Mutating a minibinder against a DnaB-like helicase N-terminal domain

An arginine sits in a target loop between hydrophobic residues, offering a binder both a positive charge to pair with and a long carbon stem to lean on. It belongs to a DnaB-like helicase N-terminal domain-containing protein from the Pseudomonas syringae group.

Target sequence: MNISDMSPPHSVEAEQAVLGGLMLDNEAWDLIADRVHADVFFKREHKLIFRSISVLAEASKPFGVVTVADSMPGIEEAGGLAYLSDIARN

Starting minibinder, 72 residues: SIIQLFAAIAYLLYREYKRNKMSDEEFKKLLKDFAKDMKEYFKKKYGEYGDDISEEKLILLLNPLLYFFEAR

Computed backbone of the complex, before any changes:
């Protein structure tokens, strides 16, 4: 097994990977919903993004980059659409 | 990759464990349950692709990562 396949994320990168992965693969919510809540995230921007994802997911609505961005009245507090796109691209 | 997503989720849960949010037994059970759910998710998402990942293999992937984090 190659250590690069299991790269240890730092706290921020781990948070970004979870949020980006959820926005790219909405079905991963089933792995998250019972285990992770907004308070688990350290960065305030990430808490805001996760809360938006949670609201959409519980409403059975899509939570990709565009729909998350559309759902967030204060998206600039979360780093703007550019940040959402950056974390989803990774 | 999906493996990196799973590792990231496990890291956040490990961080909660280190913040004394759960016992050793609870965390070990959480990791086993998560590995089982990862296998089911992987089968559901990629059922025809031919990649065969066992629950034991998923647990083995998570343990070195968690050990690495603790050692650093």

All structures here are modelled, and every verdict on binding comes from a prediction rather than a measurement.

That arginine, target Arg35, initially forms a salt bridge with binder Asp37 and touches binder Leu13 and Phe34. The binder's first helix covers target Ala14, Val18, Ile32, Val40 and Phe41, while its second reaches the acidic target residues Asp25, Glu27 and Asp30. Each variant is built from and compared with the current lead, the best design so far.

Variant 1. Ala8Ile and Glu16Phe, both in helix 1, are predicted to impair binding severely. Binder Ala8 rests against target Ala14 and binder Glu16 against target Val40, but the variant cannot be placed reliably on the target. Larger side chains may crowd the interface, although neither mutation can be blamed alone. The starting design remains the current lead.

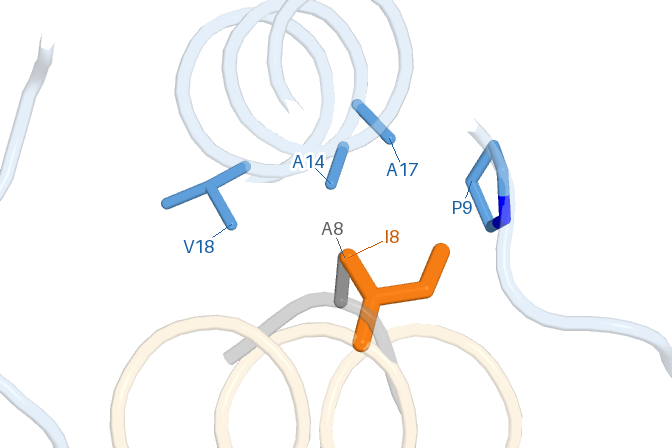
Binder Ala8Ile, with the old side chain in gray, the new one in orange, and target Pro9, Ala14, Ala17 and Val18 in blue. The close-ups each come from a single predicted structure, whose polar contacts are dashed; the text counts only contacts that most of the models share.

Variant 2. With Ala8Gly and Lys21Asn, the design outperforms the current lead in silico. Binder Gly8 only grazes target Ala14 and Val18, and loop position 21 has no lasting target contact in either form. Binder Ile9 gains packing against target Leu31, and binder Tyr41 against target Asp25. Removing a methyl group may let the helix settle more comfortably, though the mutations are not tested separately. Both are carried forward.

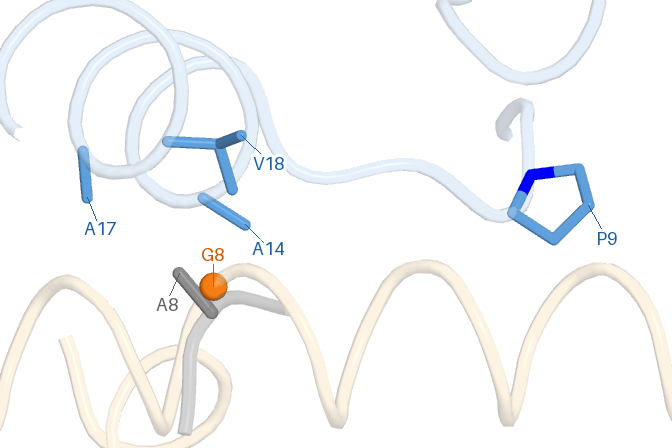
Binder Ala8Gly beside target Pro9, Ala14, Ala17 and Val18.

Variant 3. The helix 2 pair Phe34Tyr and Tyr41Arg underperforms in silico and is dropped. Binder Tyr41 hydrogen-bonds to target Asp25 and lies across Glu27, Ala28 and Leu31. Of these, arginine retains only Leu31, bonding instead to the target backbone at Asp30. The binder shifts, and its residues 9 and 34 lose target Leu31. A positive charge near this acidic patch may be poor compensation for a well-fitted ring.

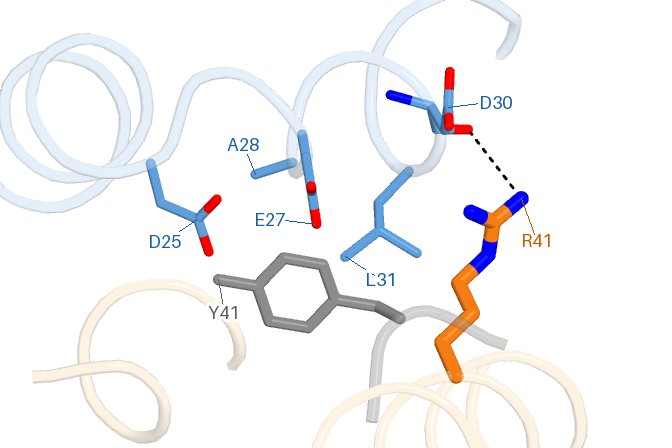
Binder Tyr41Arg with target Asp25, Glu27, Ala28, Asp30 and Leu31.

Variant 4. Introducing Tyr11Glu and Leu12Glu into helix 1 is predicted to impair binding greatly. In the current lead, Tyr11 lies along target His10, Ser11 and Ala14, and Leu12 sits among target Val18, Val40 and Phe41. The variant has no dependable bound arrangement. The cost of burying a carboxylate in that hydrophobic pocket is a likely contributor, and neither mutation is kept.

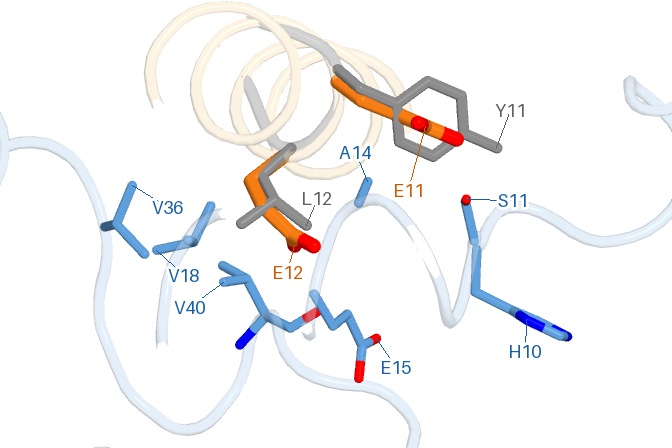
Binder Leu12Glu and Tyr11Glu near target His10, Ser11, Ala14, Glu15, Val18 and Val40.

Variant 5. Arg15Gln in helix 1 and Lys44Arg in helix 2 are together predicted to improve binding. Binder position 15 gives up a salt bridge to target Glu15 and contact with His10, touching target Pro8 instead. Binder Arg44 preserves the salt bridge to target Asp30 and also packs against it. The broad guanidinium group may suit this acidic edge, or the smaller glutamine may fit more easily. Both join the current lead.

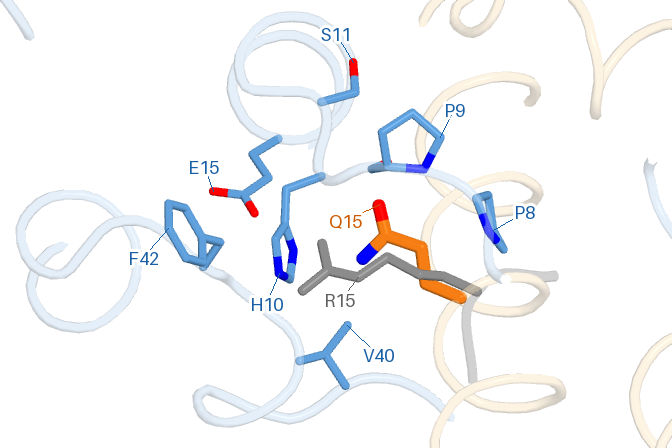
Binder Arg15Gln among target Pro8, His10, Ser11, Glu15 and Val40.

Variant 6. Ile9Trp, alone in helix 1, underperforms by a wide margin in silico. The isoleucine nestles against target Leu31 and Ile32, whereas tryptophan leaves Leu31 and extends to Arg35 and Val36. Although binder Leu5 picks up target Leu22, packing is lost between binder Leu12 and target Val40, and between binder Asp37 and target Arg35. The indole appears too bulky for this spot, so Ile9 stays.

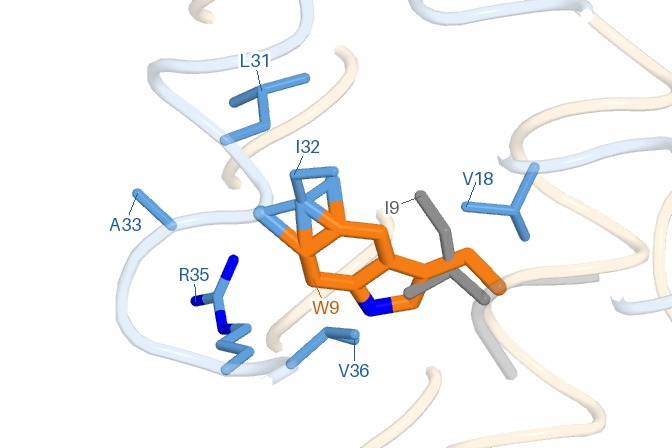
Binder Ile9Trp with target Val18, Leu31, Ile32, Arg35 and Val36.

Variant 7. Combining Phe42Leu in helix 2 with Leu60Glu in helix 4 gives a design that outperforms the current lead in silico and replaces it. Neither position engages the target consistently, before or after, and binder Phe34 loses its contact with target Arg35. The contacts do not explain the gain, which might arise from the binder's own packing or charge.

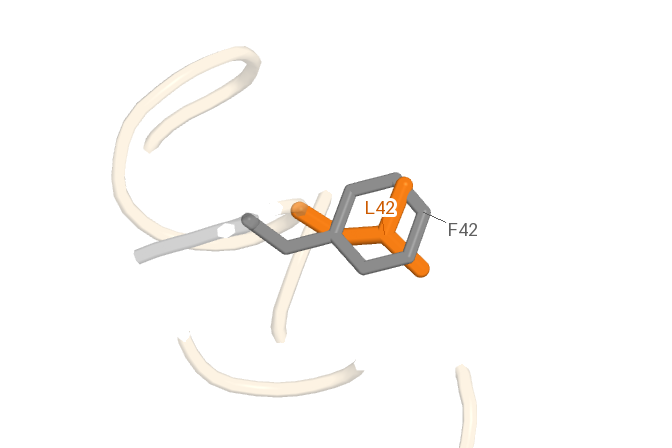
Binder Phe42Leu, with no target residue near enough to draw.

Variant 8. Ser1Arg at the amino terminus and Leu12Asn in helix 1 are predicted to impair binding sharply. Unlike serine, binder Arg1 reaches target Leu24 and Asn90, bonding to the latter's backbone. Binder Asn12, however, only skims target Val18, Val36 and Val40 and loses Phe41. A short polar amide probably leaves the pocket poorly filled, at a cost the new terminal contacts cannot repay. Both are discarded.

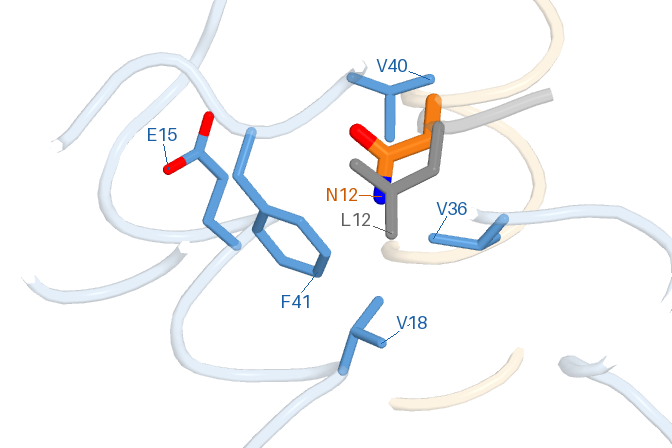
Binder Leu12Asn with target Glu15, Val18, Val36, Val40 and Phe41.

Variant 9. Arg19Thr in helix 1, paired with Tyr41Phe, underperforms in silico. Threonine loses the arginine's contact with target Val40. Binder Phe41 retains the ring's packing partners but has no hydroxyl to bond with target Asp25. Nearby packing also changes, with binder Ile9 leaving target Val18 and binder Leu12 leaving target Val36. Either mutation could be responsible, and the current lead stands.

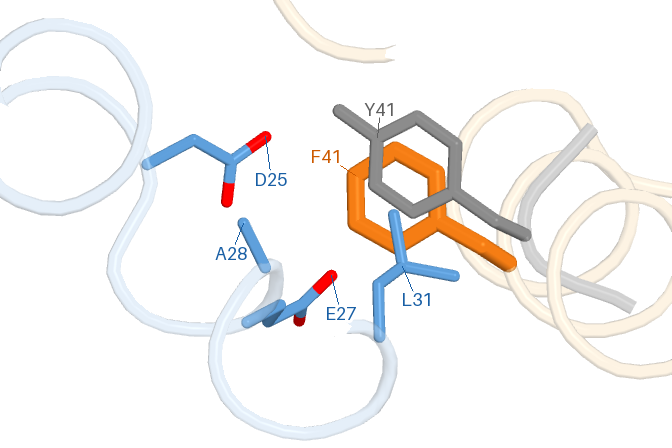
Binder Tyr41Phe against target Asp25, Glu27, Ala28 and Leu31.

Variant 10. Tyr11Arg with Leu12Met leaves predicted binding about the same. Binder Arg11 still touches target Ala14, but loses His10 and bonds to the target backbone at Pro9 instead of Ser11. Binder Met12 keeps target Val36, Val40 and Phe41 while exchanging Val18 for Glu15. Set beside the glutamate and asparagine variants, this suggests that the pocket needs hydrophobic bulk more than leucine specifically. The current lead is unchanged.

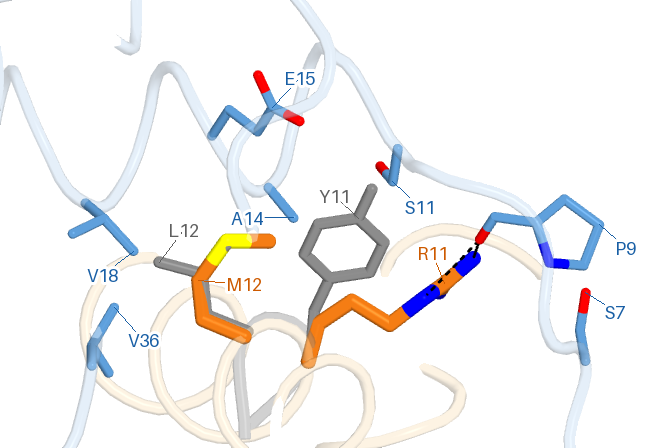
Binder Leu12Met and Tyr11Arg near target Pro9, Ser11, Ala14, Glu15, Val18 and Val36.

Variant 11. Glu16Gln in helix 1 roughly matches the current lead in silico and is not adopted. Both side chains touch target Val40 and bond to the backbone of target His37. Glutamine adds a backbone bond to target Arg35 but loses packing on Val36. The negative charge seems dispensable, plausibly because a similarly sized amide can also pair with backbone groups.

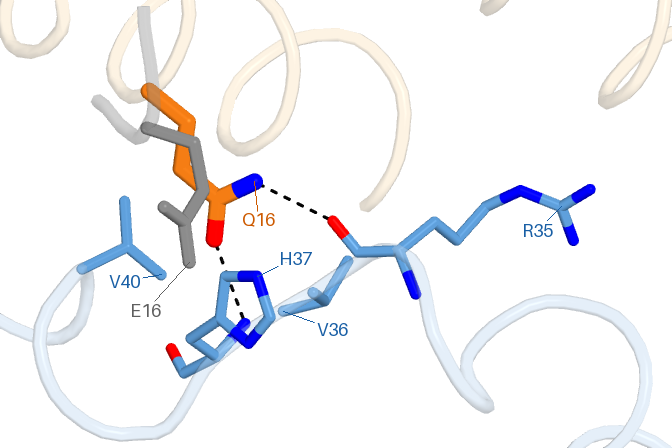
Binder Glu16Gln beside target Arg35, Val36, His37 and Val40.

Variant 12. In helix 4, Phe69Trp is predicted to improve binding. Phenylalanine contacts target Glu13 and Ala14, and tryptophan holds both while extending to Ala17. Small alanine side chains leave room for a broad ring to lie against a helix, so the extra coverage probably explains the gain. This mutation is tested alone and earns the credit. Trp69 enters the current lead.

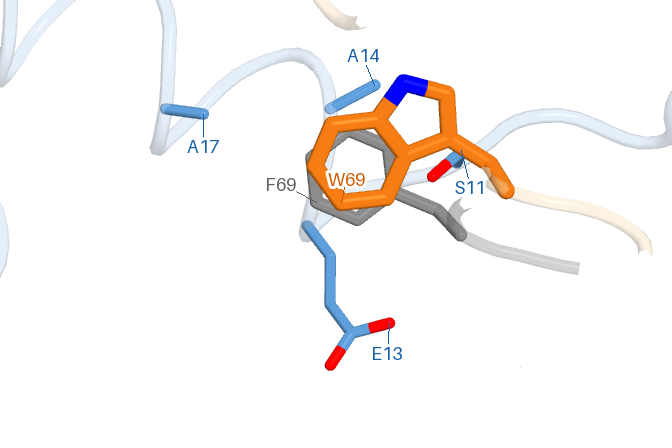
Binder Phe69Trp with target Ser11, Glu13, Ala14 and Ala17.

Variant 13. A design carrying Glu48Lys in helix 3 and Tyr67Glu in helix 4 underperforms in silico and is set aside. Neither the old nor the new residues make persistent target contacts, yet binder Trp69 loses target Glu13 and Ala17. Replacing a nearby aromatic residue with a charged one may disturb how helix 4 presents the tryptophan, though Lys48 could also contribute.

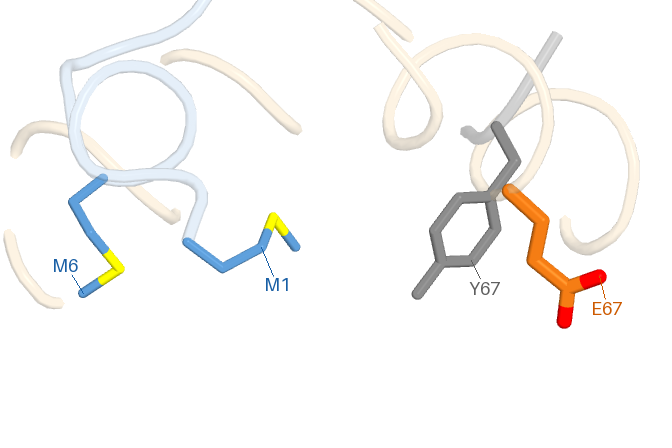
Binder Tyr67Glu with target Met1 and Met6.

Variant 14. Leu66Val, also in helix 4, is predicted to impair binding. Leucine has no stable contact with the target, and valine merely brushes target Ser7 and Pro8, so the interface offers little explanation. Valine is shorter and less favorable in helices, and may support the binder's fold less well. Leu66 is retained.

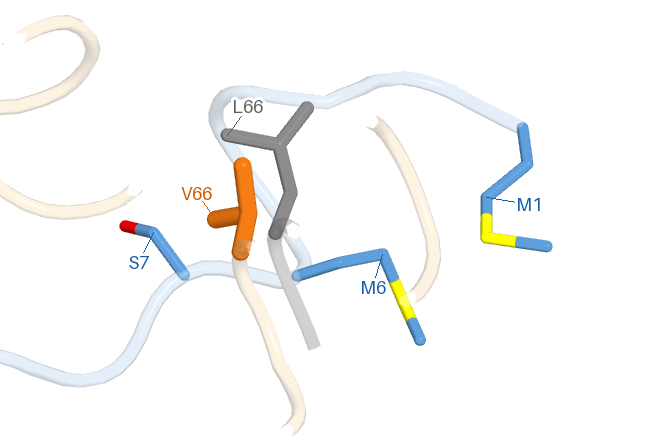
Binder Leu66Val near target Met1, Met6 and Ser7.

Variant 15. Asn20Arg in helix 1 plus Phe34Leu in helix 2 underperforms in silico. Binder position 20 stays clear of steady contact, while position 34 moves from target Leu31 to Arg35, and binder Met38 takes up Leu31. Binder Ile9 loses target Val18, and binder Tyr11 loses target His10 and its backbone bond to Ser11. The phenyl ring may help hold both helices in register with the target. Neither mutation is kept.

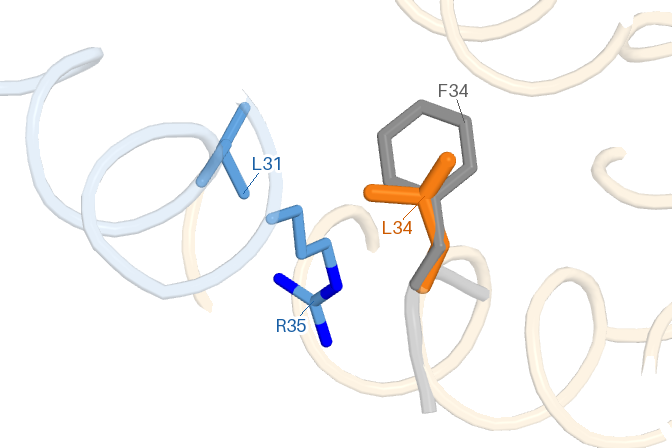
Binder Phe34Leu with target Leu31 and Arg35.

Variant 16. When Leu13Ile in helix 1 accompanies Phe34Leu, the pair is predicted to impair binding severely. Binder residue 13 touches target Arg35 in either form, and binder Leu34 again trades target Leu31 for Arg35. Binder Ile9, Leu12 and Gln15 lose target Val18, Val36 and Val40, respectively. This suggests looser seating along helix 1, and the current lead stays.

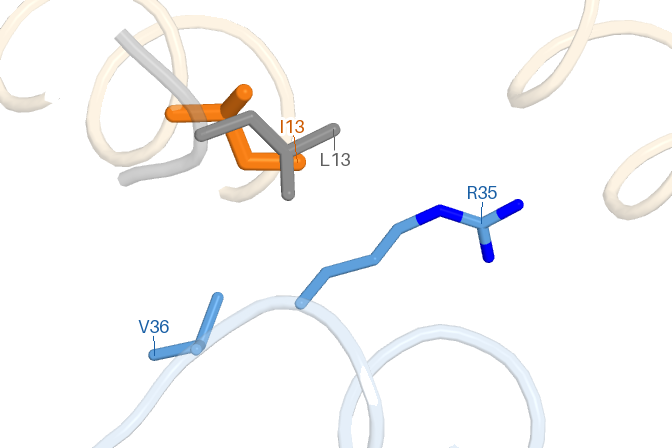
Binder Leu13Ile with target Arg35 and Val36.

Variant 17. Glu48Lys by itself underperforms in silico and is rejected. Neither side chain at this helix 3 position maintains a target contact, so contacts cannot account for the result. The charge reversal may upset electrostatics within the binder. It also means that the loss in variant 13 cannot simply be assigned to Tyr67Glu.

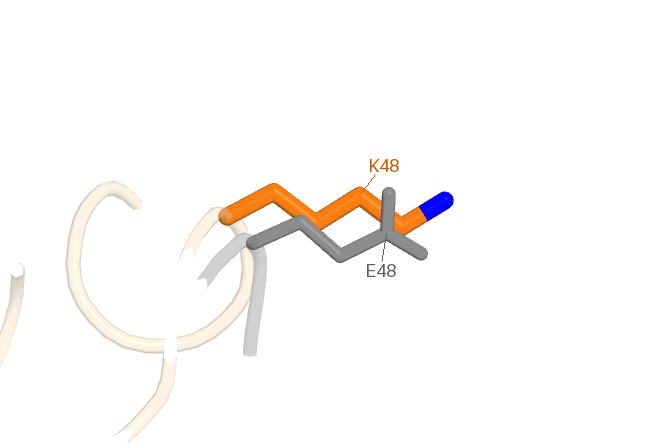
Binder Glu48Lys, with no target residue close enough to show.

Variant 18. Leu13Ile on its own makes little difference to predicted binding, and Leu13 remains. Isoleucine, of the same size and similarly nonpolar, rests against target Arg35 as leucine does. The large loss in variant 16 therefore probably comes from Phe34Leu or from the combination.

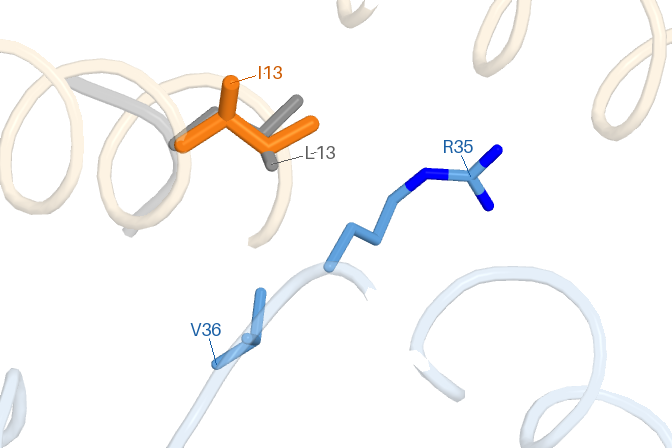
Binder Leu13Ile beside target Arg35 and Val36.

Variant 19. Phe34Leu with Leu65Trp in helix 4 underperforms heavily in silico and is not carried forward. Binder position 65 forms no lasting target contact with either side chain. Binder Leu34 once more leaves target Leu31 for Arg35, while binder Ile9 and Leu12 lose target Val18 and Val36, and binder Tyr11 loses its bond to target Ser11. Every variant containing Phe34Leu fares worse, which implicates it, although it is never tested alone.

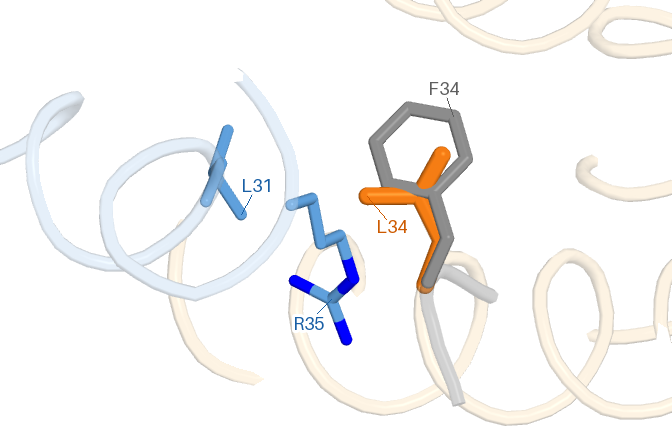
Binder Phe34Leu alongside target Leu31 and Arg35.

The best design overall is variant 12, which carries Ala8Gly, Arg15Gln, Lys21Asn, Phe42Leu, Lys44Arg, Leu60Glu and Phe69Trp. It far outperforms the starting design in silico, and its interface is predicted with confidence.

Final sequence: SIIQLFAGIAYLLYQEYKRNNMSDEEFKKLLKDFAKDMKEYLKRKYGEYGDDISEEKLIELLNPLLYFWEAR

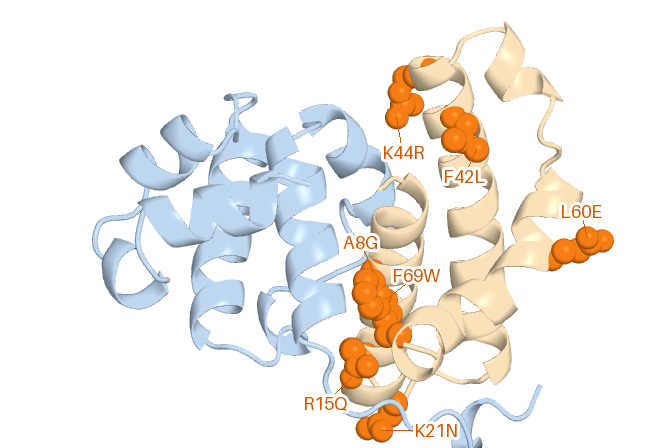
The whole final complex, with the target in pale blue, the binder in pale orange and side chains that differ from the start as orange spheres.

Against this target, the predictions favor a first helix with medium-sized hydrophobic side chains at its center: isoleucine at 9 against target Val18, Leu31 and Ile32, leucine or perhaps methionine at 12 against target Val36, Val40 and Phe41, and leucine or isoleucine at 13 against target Arg35. Binder position 8 seems best kept small, and position 16 accepts glutamate or glutamine to bond with the target backbone.

On the second helix, they favor Phe34 against target Leu31 and Tyr41 with its hydroxyl on target Asp25, though this evidence comes from paired mutations. On the fourth, they prefer tryptophan at 69 over target Glu13, Ala14 and Ala17. Complementary charges complete the modelled interface: binder Asp37 with target Arg35, binder Arg44 with target Glu27 and Asp30, binder Lys45 with target Asp25, and binder Arg72 with target Glu13.

The predictions argue against tryptophan at binder position 9, added bulk at 8 and 16 together, polar or charged residues at 12, and loss of the ring at 34. They also disfavor lysine at 48 and valine at 66, even though these make little or no contact with the target.